Mutating a nanobody against ribonuclease P protein subunit p29

A glutamate on a helix of the target meets much of the starting nanobody's CDR2 loop, in a site with other acidic residues and a small hydrophobic patch. The target is ribonuclease P protein subunit p29 from Phlebotominae. All structures and binding effects here are computed, and none is measured.

Target: MSSKHFICQRKGVSLDDAEMLHDLWSQYAEGFLKQHNINEDNVKSRSDLKDIVQKMELIGAKIEIKKAKCSSIVGTRGIIIMDSKNMLTLVNLAGRVIHLPKIDCVFEMSIGNLTLLVFGKFLTMRIADRCVKTYKNVLSHEL

Starting nanobody: QVQLVESGGGLVQPGRSLRLSCAASGYTVGNYRMAWYRQAPGKQRELVASITWSGRIKYADSVKGRFTISRDNGKNTVYLQMNSLKPEDTAVYYCNVKRRDYWGQGTQVTVSS

Predicted starting complex, target first:
Amino acid sequence: MSSKHFICQRKGVSLDDAEMLHDLWSQYAEGFLKQHNINEDNVKSRSDLKDIVQKMELIGAKIEIKKAKCSSIVGTRGIIIMDSKNMLTLVNLAGRVIHLPKIDCVFEMSIGNLTLLVFGKFLTMRIADRCVKTYKNVLSHEL
Amino acid sequence: QVQLVESGGGLVQPGRSLRLSCAASGYTVGNYRMAWYRQAPGKQRELVASITWSGRIKYADSVKGRFTISRDNGKNTVYLQMNSLKPEDTAVYYCNVKRRDYWGQGTQVTVSS
């Protein structure tokens, strides 16, 4: 999926567009977890889960914000439409665009019947850079 | 494992109503686009209705105004209310997650005098 199709202007991405992204992402994400042998039975014991999630394409993911610097957006559910170095952009249920700084956020991400707790500080690189770089400073928080 | 179990089908006279249910396990229906399909003998499976994560709904033209899709996330169940049934609605009805090959055995709906 090309990022230029999803570089949004404030009024360029409808909720319908976001729903289509979510349909496609869901198929991708379930395949991705199956390829890495991640399931409900072993997810709690996987020490490599953070490294695996860092490699995931996130555009189209459905999330719920559990922690953020701006407390007014905690509890927001939305679909990620943009994933830049320091920011996630999502469309909520009302079709409004929400900008989420990665460094201080924690969110839940749903894949199939599985829910992952993701710490935004581990996502502060572009996805291409995440595929080729080794994390040396691990601020490990369990999933 | 993911299971989708359809129920509520039967034999009914034209003009009557049926309500189909699709109970899911191993998959959270409220997070995904869910759909009802139907297949008559010798015909291709066709989309009847769908509902997205956000609750947006689409219907096939042949059922618009007569059928209503809904879901209950607490029961992890999707419904199809079928009113004013016609003989051409006769088919096996399946629920499905749009992008996956998750199908139940289906439930037979037969509309006949």

Numbering is sequential along each chain, not by an antibody scheme. Each mutant is made from, and compared with, the best design so far, called the incumbent.

1. Asp101Arg reverses the charge of a CDR3 residue with no steady target contact. The mutant's predicted hold on the target is weaker. It has no reliable pose to explain why, and the starting design stays.

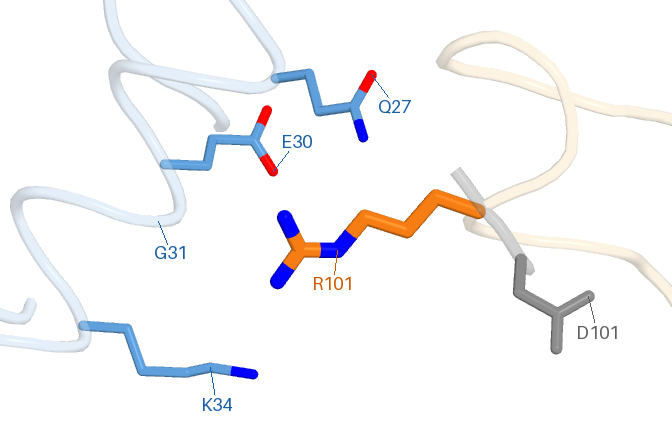
Asp101Arg on the incumbent's pose near target Gln27, Glu30 and Lys34, with the old side chain gray, the new one orange and target residues blue. Throughout, dashed lines are the polar contacts of just the one model drawn; some don't hold up in repeat predictions, and the text doesn't count them.

2. Thr28Ser alters a CDR1 hydrogen bond donor to target Asn113, while Trp53Leu shrinks a CDR2 residue lying against target Glu19, Lys62, Arg77, Gly78, Ile79 and Leu93. The predicted interaction is reinforced, and both mutations carry forward. Ser28 makes no steady contact. Leu53 rests on target His22, Lys62 and Ile79, its backbone bonds to Glu19, and the binder's Ser54 reaches Leu93. Leucine may fit this patch more easily, but neither mutation is tested alone.

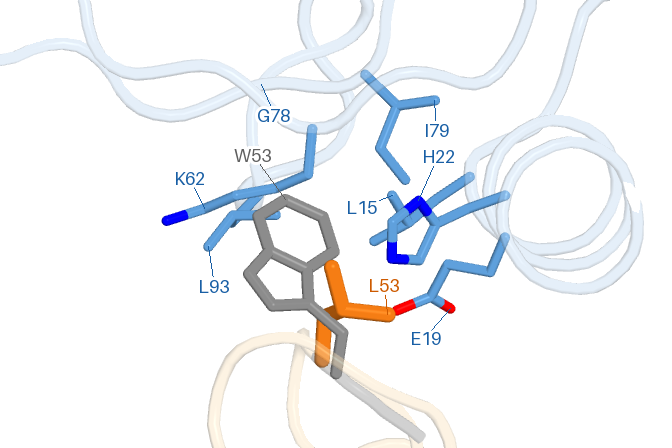
Trp53Leu among target Glu19, His22, Lys62, Ile79 and Leu93.

3. Gly26His adds a side chain where CDR1 bonds backbone to backbone with target Asn113, and comes with Asp101Arg at a position lacking steady contact. Under this pair, predicted binding is far worse. With no dependable pose, the cause is unclear. Both are dropped.

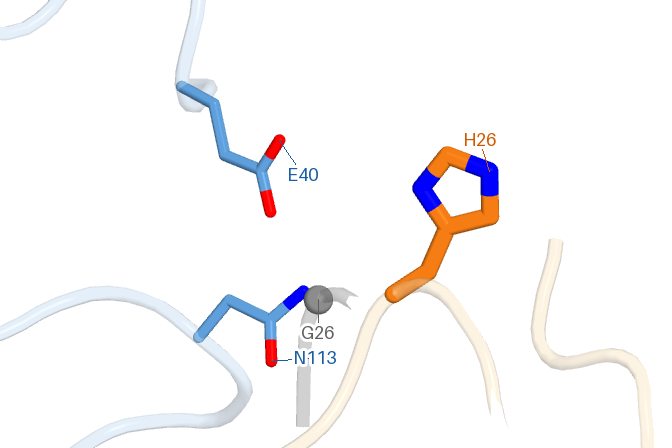
Gly26His near target Glu40 and Asn113.

4. Arg100Asn replaces a CDR3 arginine that lies against target Gln27 and forms a salt bridge with Glu30. This mutant is predicted to bind far less tightly than the incumbent and is discarded. Its pose is uncertain, but short, neutral asparagine cannot supply a salt bridge on which this design probably relies.

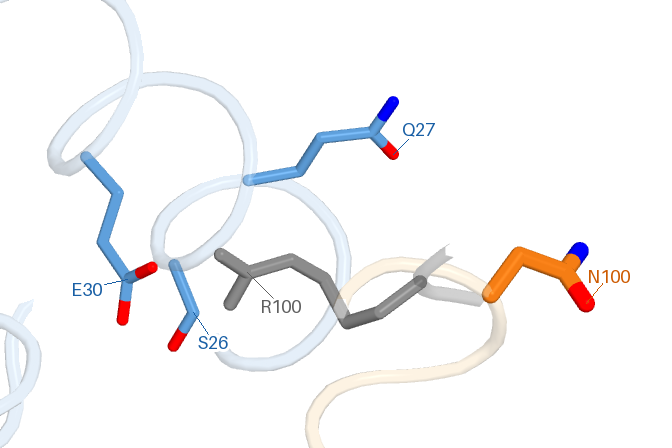
Arg100Asn on the incumbent's pose near target Ser26, Gln27 and Glu30.

5. Arg33Tyr removes a CDR1 salt bridge to target Asp23, and Leu53Trp restores the large ring where leucine touches target His22, Lys62 and Ile79. The modelled hold is much weaker, so neither stays. No trustworthy pose emerges. Since the starting design accommodates Trp53, the lost charge is the likelier cause.

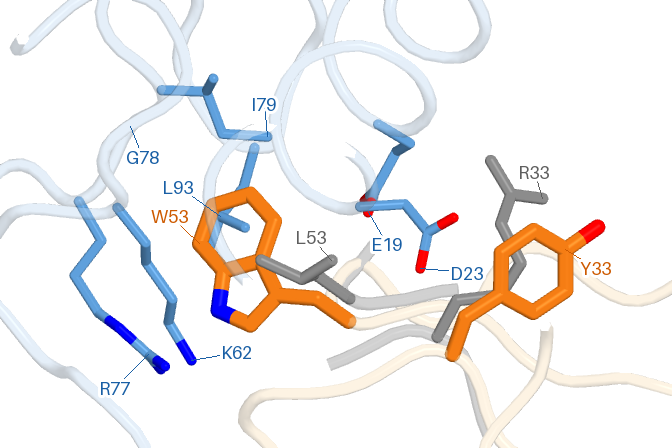
Leu53Trp and Arg33Tyr near target Glu19, Asp23, Lys62 and Ile79.

6. Tyr32Ser, Ser54Val and Arg56Trp arrive together. Tyr32 rests on target Ser26 and bonds to the Gly112 backbone; Ser54 touches target Leu15 and Leu93 and bonds to Glu19; Arg56 forms a salt bridge with target Asp16. The predicted interaction is severely undermined, and the mutant, which cannot be placed reliably, is dropped. Each mutation removes a polar attachment, so any could be responsible.

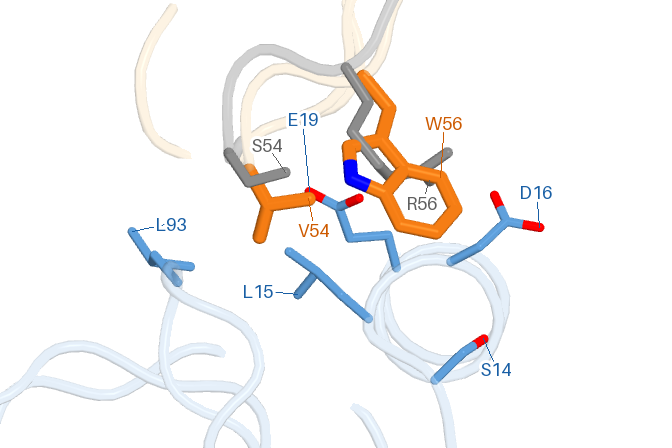
Arg56Trp and Ser54Val on the incumbent's pose near target Leu15, Asp16, Glu19 and Leu93.

7. Arg33Tyr now appears alone, replacing the arginine paired with target Asp23. Predicted binding is far worse, with no dependable pose, and Arg33 stays. This mutation is enough to account for mutant 5's loss, probably because a neutral ring suits the acidic helix poorly.

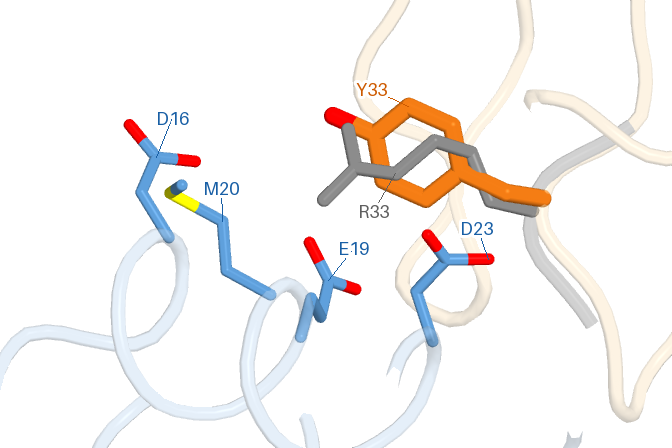
Arg33Tyr near target Asp16, Glu19, Met20 and Asp23.

8. Gly26His and Asp101Arg return with Lys98Gly in CDR3. Gly26 bonds to the backbone of target Asn113, Asp101 has no steady partner, and Lys98 only grazes target Asp23. The mutant is predicted to bind more tightly and becomes the incumbent.

His26 keeps the backbone bond and adds a hydrogen bond to target Glu40, while Ser28 bonds to the backbone of target Gly112. Arg99 takes over the Asp23 salt bridge from Arg33 and touches target Met20. Gly98 makes only glancing contact, and Arg101 none that lasts. Lys98Gly is the sole difference from mutant 3, so removing that lysine may let the loops settle differently.

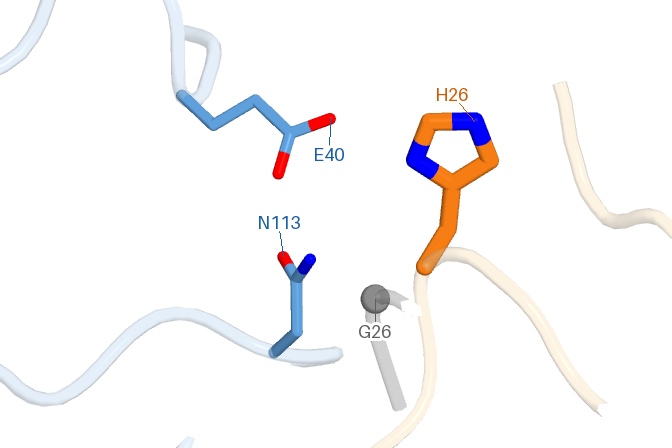
Gly26His beside target Glu40 and Asn113.

9. Leu53Lys puts a charge where leucine lies against target Glu19, His22 and Ile79. The predicted hold is far weaker, and Leu53 stays. The pose is uncertain, but an amine plausibly fares badly beside target Ile79 and the positive Lys62, even with Glu19 nearby.

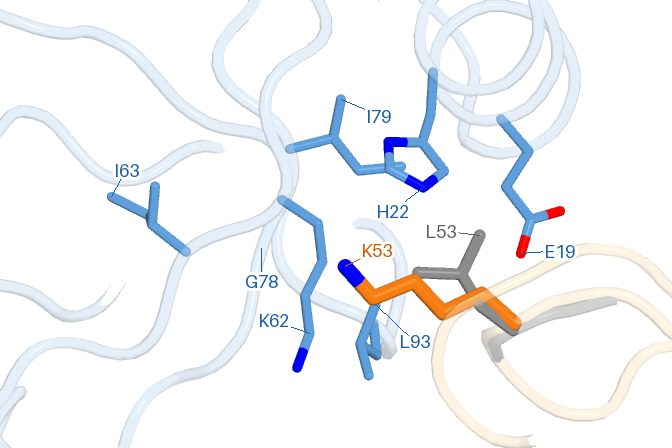
Leu53Lys on the incumbent's pose near target Glu19, His22, Lys62 and Ile79.

10. Val29Ile enlarges a CDR1 residue with no steady target contact. The computed interaction is reinforced, and the mutation is kept. Ile29 makes no steady contact either. Elsewhere, Ser28 bonds to target Asn113 and Leu53 reaches target Leu93, while Arg100 loses a bond to target Ser26. The benefit seems indirect, perhaps through better packing within the loop.

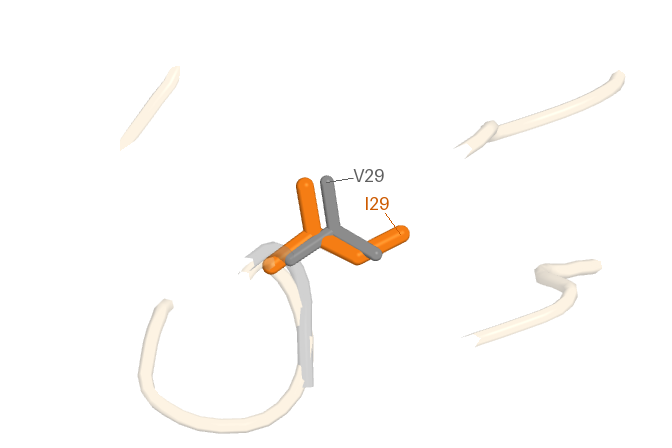
Val29Ile, with no target residue close enough to be drawn.

11. Leu53Ile moves the branch point of a side chain touching target Glu19, His22, Lys62, Ile79 and Leu93. Under this mutation, predicted binding is worse, so leucine remains. Isoleucine touches the same residues, and the binder's Asn31 gains packing on Lys62. These contacts do not explain the loss, though branching nearer the backbone may suit the loop less well.

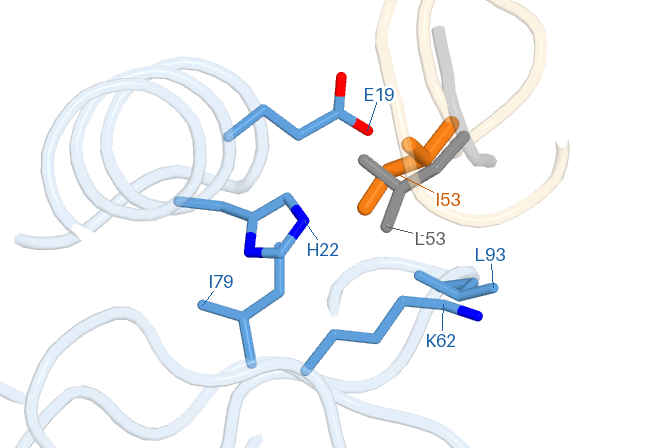
Leu53Ile among target Glu19, His22, Lys62, Ile79 and Leu93.

12. Asn31Ser shortens a CDR1 residue that bonds to target Lys62, rests on Ser110 and bonds through its backbone to His22. The mutant is expected to bind less tightly than the incumbent and is dropped. Serine keeps both bonds but loses Ser110, and Ser28 lets go of target Asn113. Asparagine's extra bulk probably helps seat the loop.

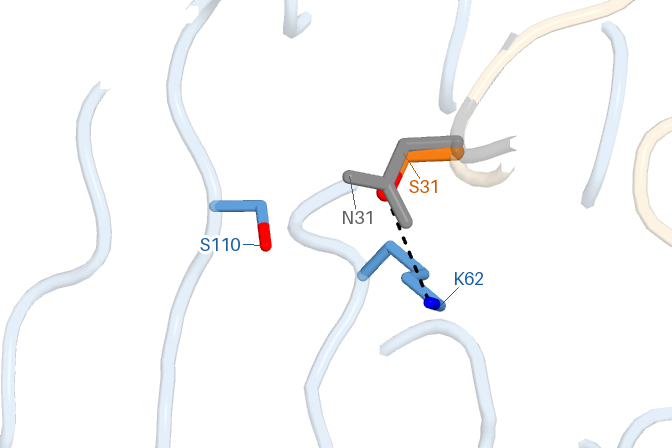
Asn31Ser beside target Lys62 and Ser110.

13. Arg56Asn removes salt bridges to target Asp16 and Glu19, while Arg100Ser replaces a residue now without steady contact. The modelled hold is weaker, and both arginines stay. Asn56 hydrogen-bonds to Asp16, and Ser100 just brushes target Gln27. Arg33 regains packing on target Asp23, but Leu53 loses Lys62. The missing salt bridges are a likely cause, although the pair removes positive charge at both positions.

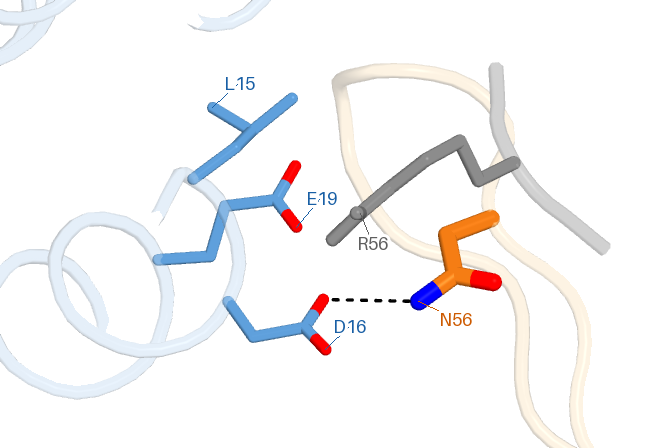
Arg56Asn near target Leu15, Asp16 and Glu19.

14. Arg100Lys swaps one positive side chain for another at a position with no steady partner. The predicted interaction is essentially undisturbed, and the incumbent stands. Lysine also makes no lasting contact, which suggests that retaining the charge is enough here at this stage.

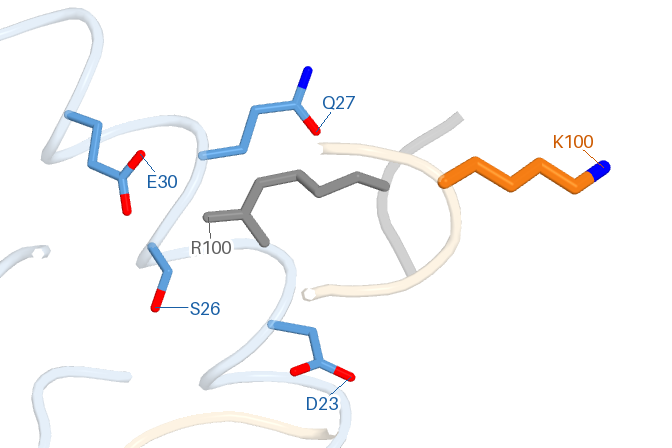
Arg100Lys near target Asp23, Ser26, Gln27 and Glu30.

15. Gly98Arg adds a long, charged side chain where glycine barely reaches target Asp23. Predicted binding is better, and this becomes the incumbent. Arg98 forms salt bridges with target Asp23 and Glu30, bonds to Gln27 and the Asp23 backbone, and lies against Ser26 and Gln27. Ser54 gains target Leu15, while Leu53 loses Leu93. Arginine's broad guanidinium group probably spans this stretch of helix in a way the original lysine did not.

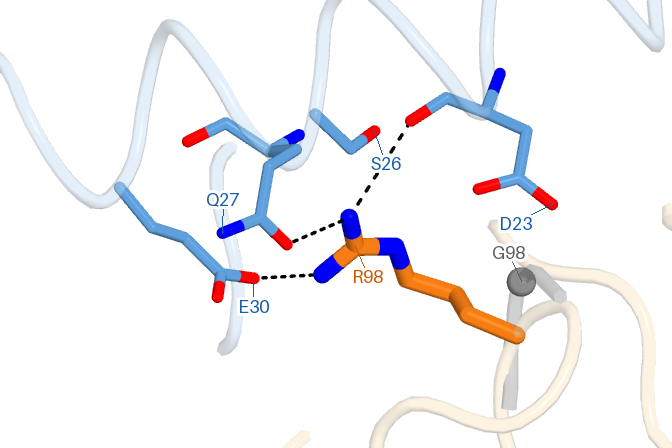
Gly98Arg beside target Asp23, Ser26, Gln27 and Glu30.

16. Tyr32Leu replaces a ring that rests on target His22, Ser26 and Gly112 and bonds to the Gly112 backbone; Arg56Lys alters the salt bridge partner of target Asp16. The mutant is predicted to bind far less tightly, has no reliable pose and is discarded. Lysine keeps its charge whereas leucine loses both ring and hydroxyl, so Tyr32Leu is the stronger suspect, though it is not isolated.

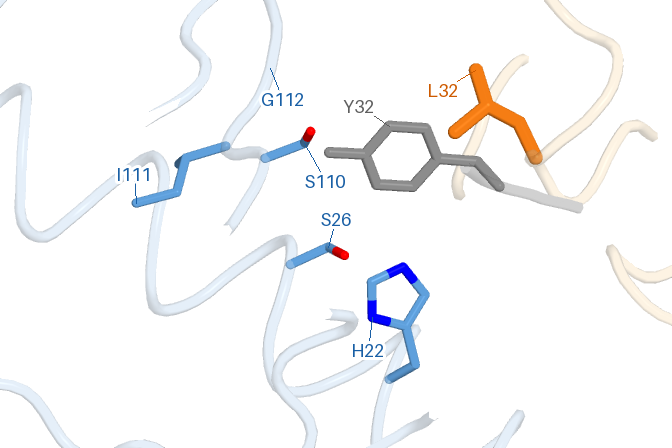
Tyr32Leu near target His22, Ser26 and Gly112.

17. Tyr27Ser, Ser28Tyr and Ser54Tyr redistribute bulk across CDR1 and CDR2. Tyr27 bonds to target Glu30 and touches Gly112; Ser28 bonds to target Gly112 and Asn113; Ser54 bonds to target Glu19 and touches Leu15 and Leu93. The predicted hold is far weaker, and none is kept.

Ser27 only skims the target, and Tyr28 has just a backbone bond to Asn113. Tyr54 spreads over target Leu15, Gly78, Ile79, Asn92 and Leu93 and bonds to the backbones of Ile79 and Val91, but gives up Glu19. His26 loses target Glu40, and Tyr32 loses packing on His22 and Gly112. The added surface apparently cannot repay these losses, though no single mutation can be blamed.

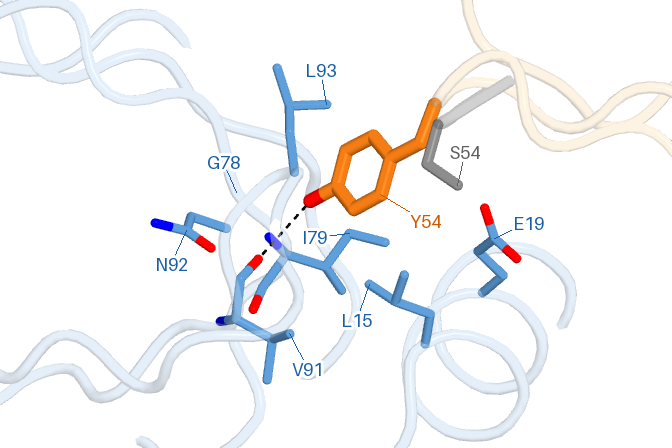
Ser54Tyr near target Leu15, Glu19, Ile79, Val91 and Leu93.

The best design is mutant 15, which differs from the start by Gly26His, Thr28Ser, Val29Ile, Trp53Leu, Lys98Arg and Asp101Arg. It is predicted to bind far better than the starting nanobody, with a confidently modelled interface.

Final nanobody: QVQLVESGGGLVQPGRSLRLSCAASHYSIGNYRMAWYRQAPGKQRELVASITLSGRIKYADSVKGRFTISRDNGKNTVYLQMNSLKPEDTAVYYCNVRRRRYWGQGTQVTVSS

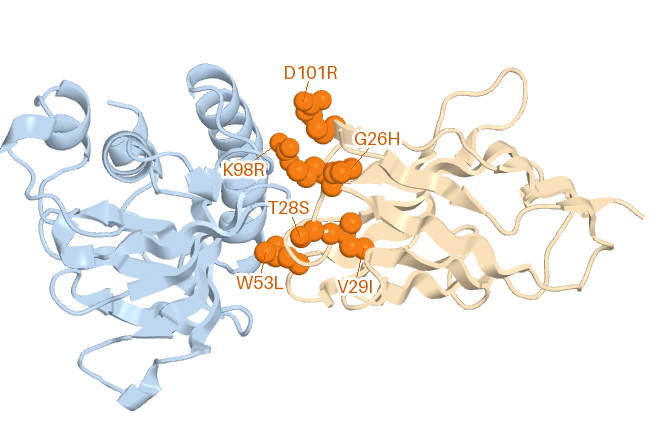
The final complex, with the target pale blue, the binder pale orange and side chains that differ from the start as orange spheres.

The predictions favor a binder that meets this target's acidic helix with well-placed arginines: Arg98 across target Asp23 and Glu30, Arg99 on Asp23, and Arg56 on Asp16. At binder position 53 they favor leucine, over isoleucine or lysine, against target His22, Lys62 and Ile79, flanked by the small hydroxyl-bearing Thr52 and Ser54 bonding to target Glu19. In CDR1, the favored design uses the rings and hydroxyls of Tyr27 and Tyr32 around target Glu30 and Gly112, Asn31 at target Lys62, Ser28 at target Asn113 and His26 at target Glu40, with Ile29 helping indirectly.

The predictions disfavor neutral replacements for the arginines facing the helix, a charge at position 53, and combinations that strip the CDR1 tyrosines or the Ser54 hydrogen bonds. Arg101 is favored only in company with other mutations and has no steady contact, so positive charge appears most useful where it can reach an acidic partner.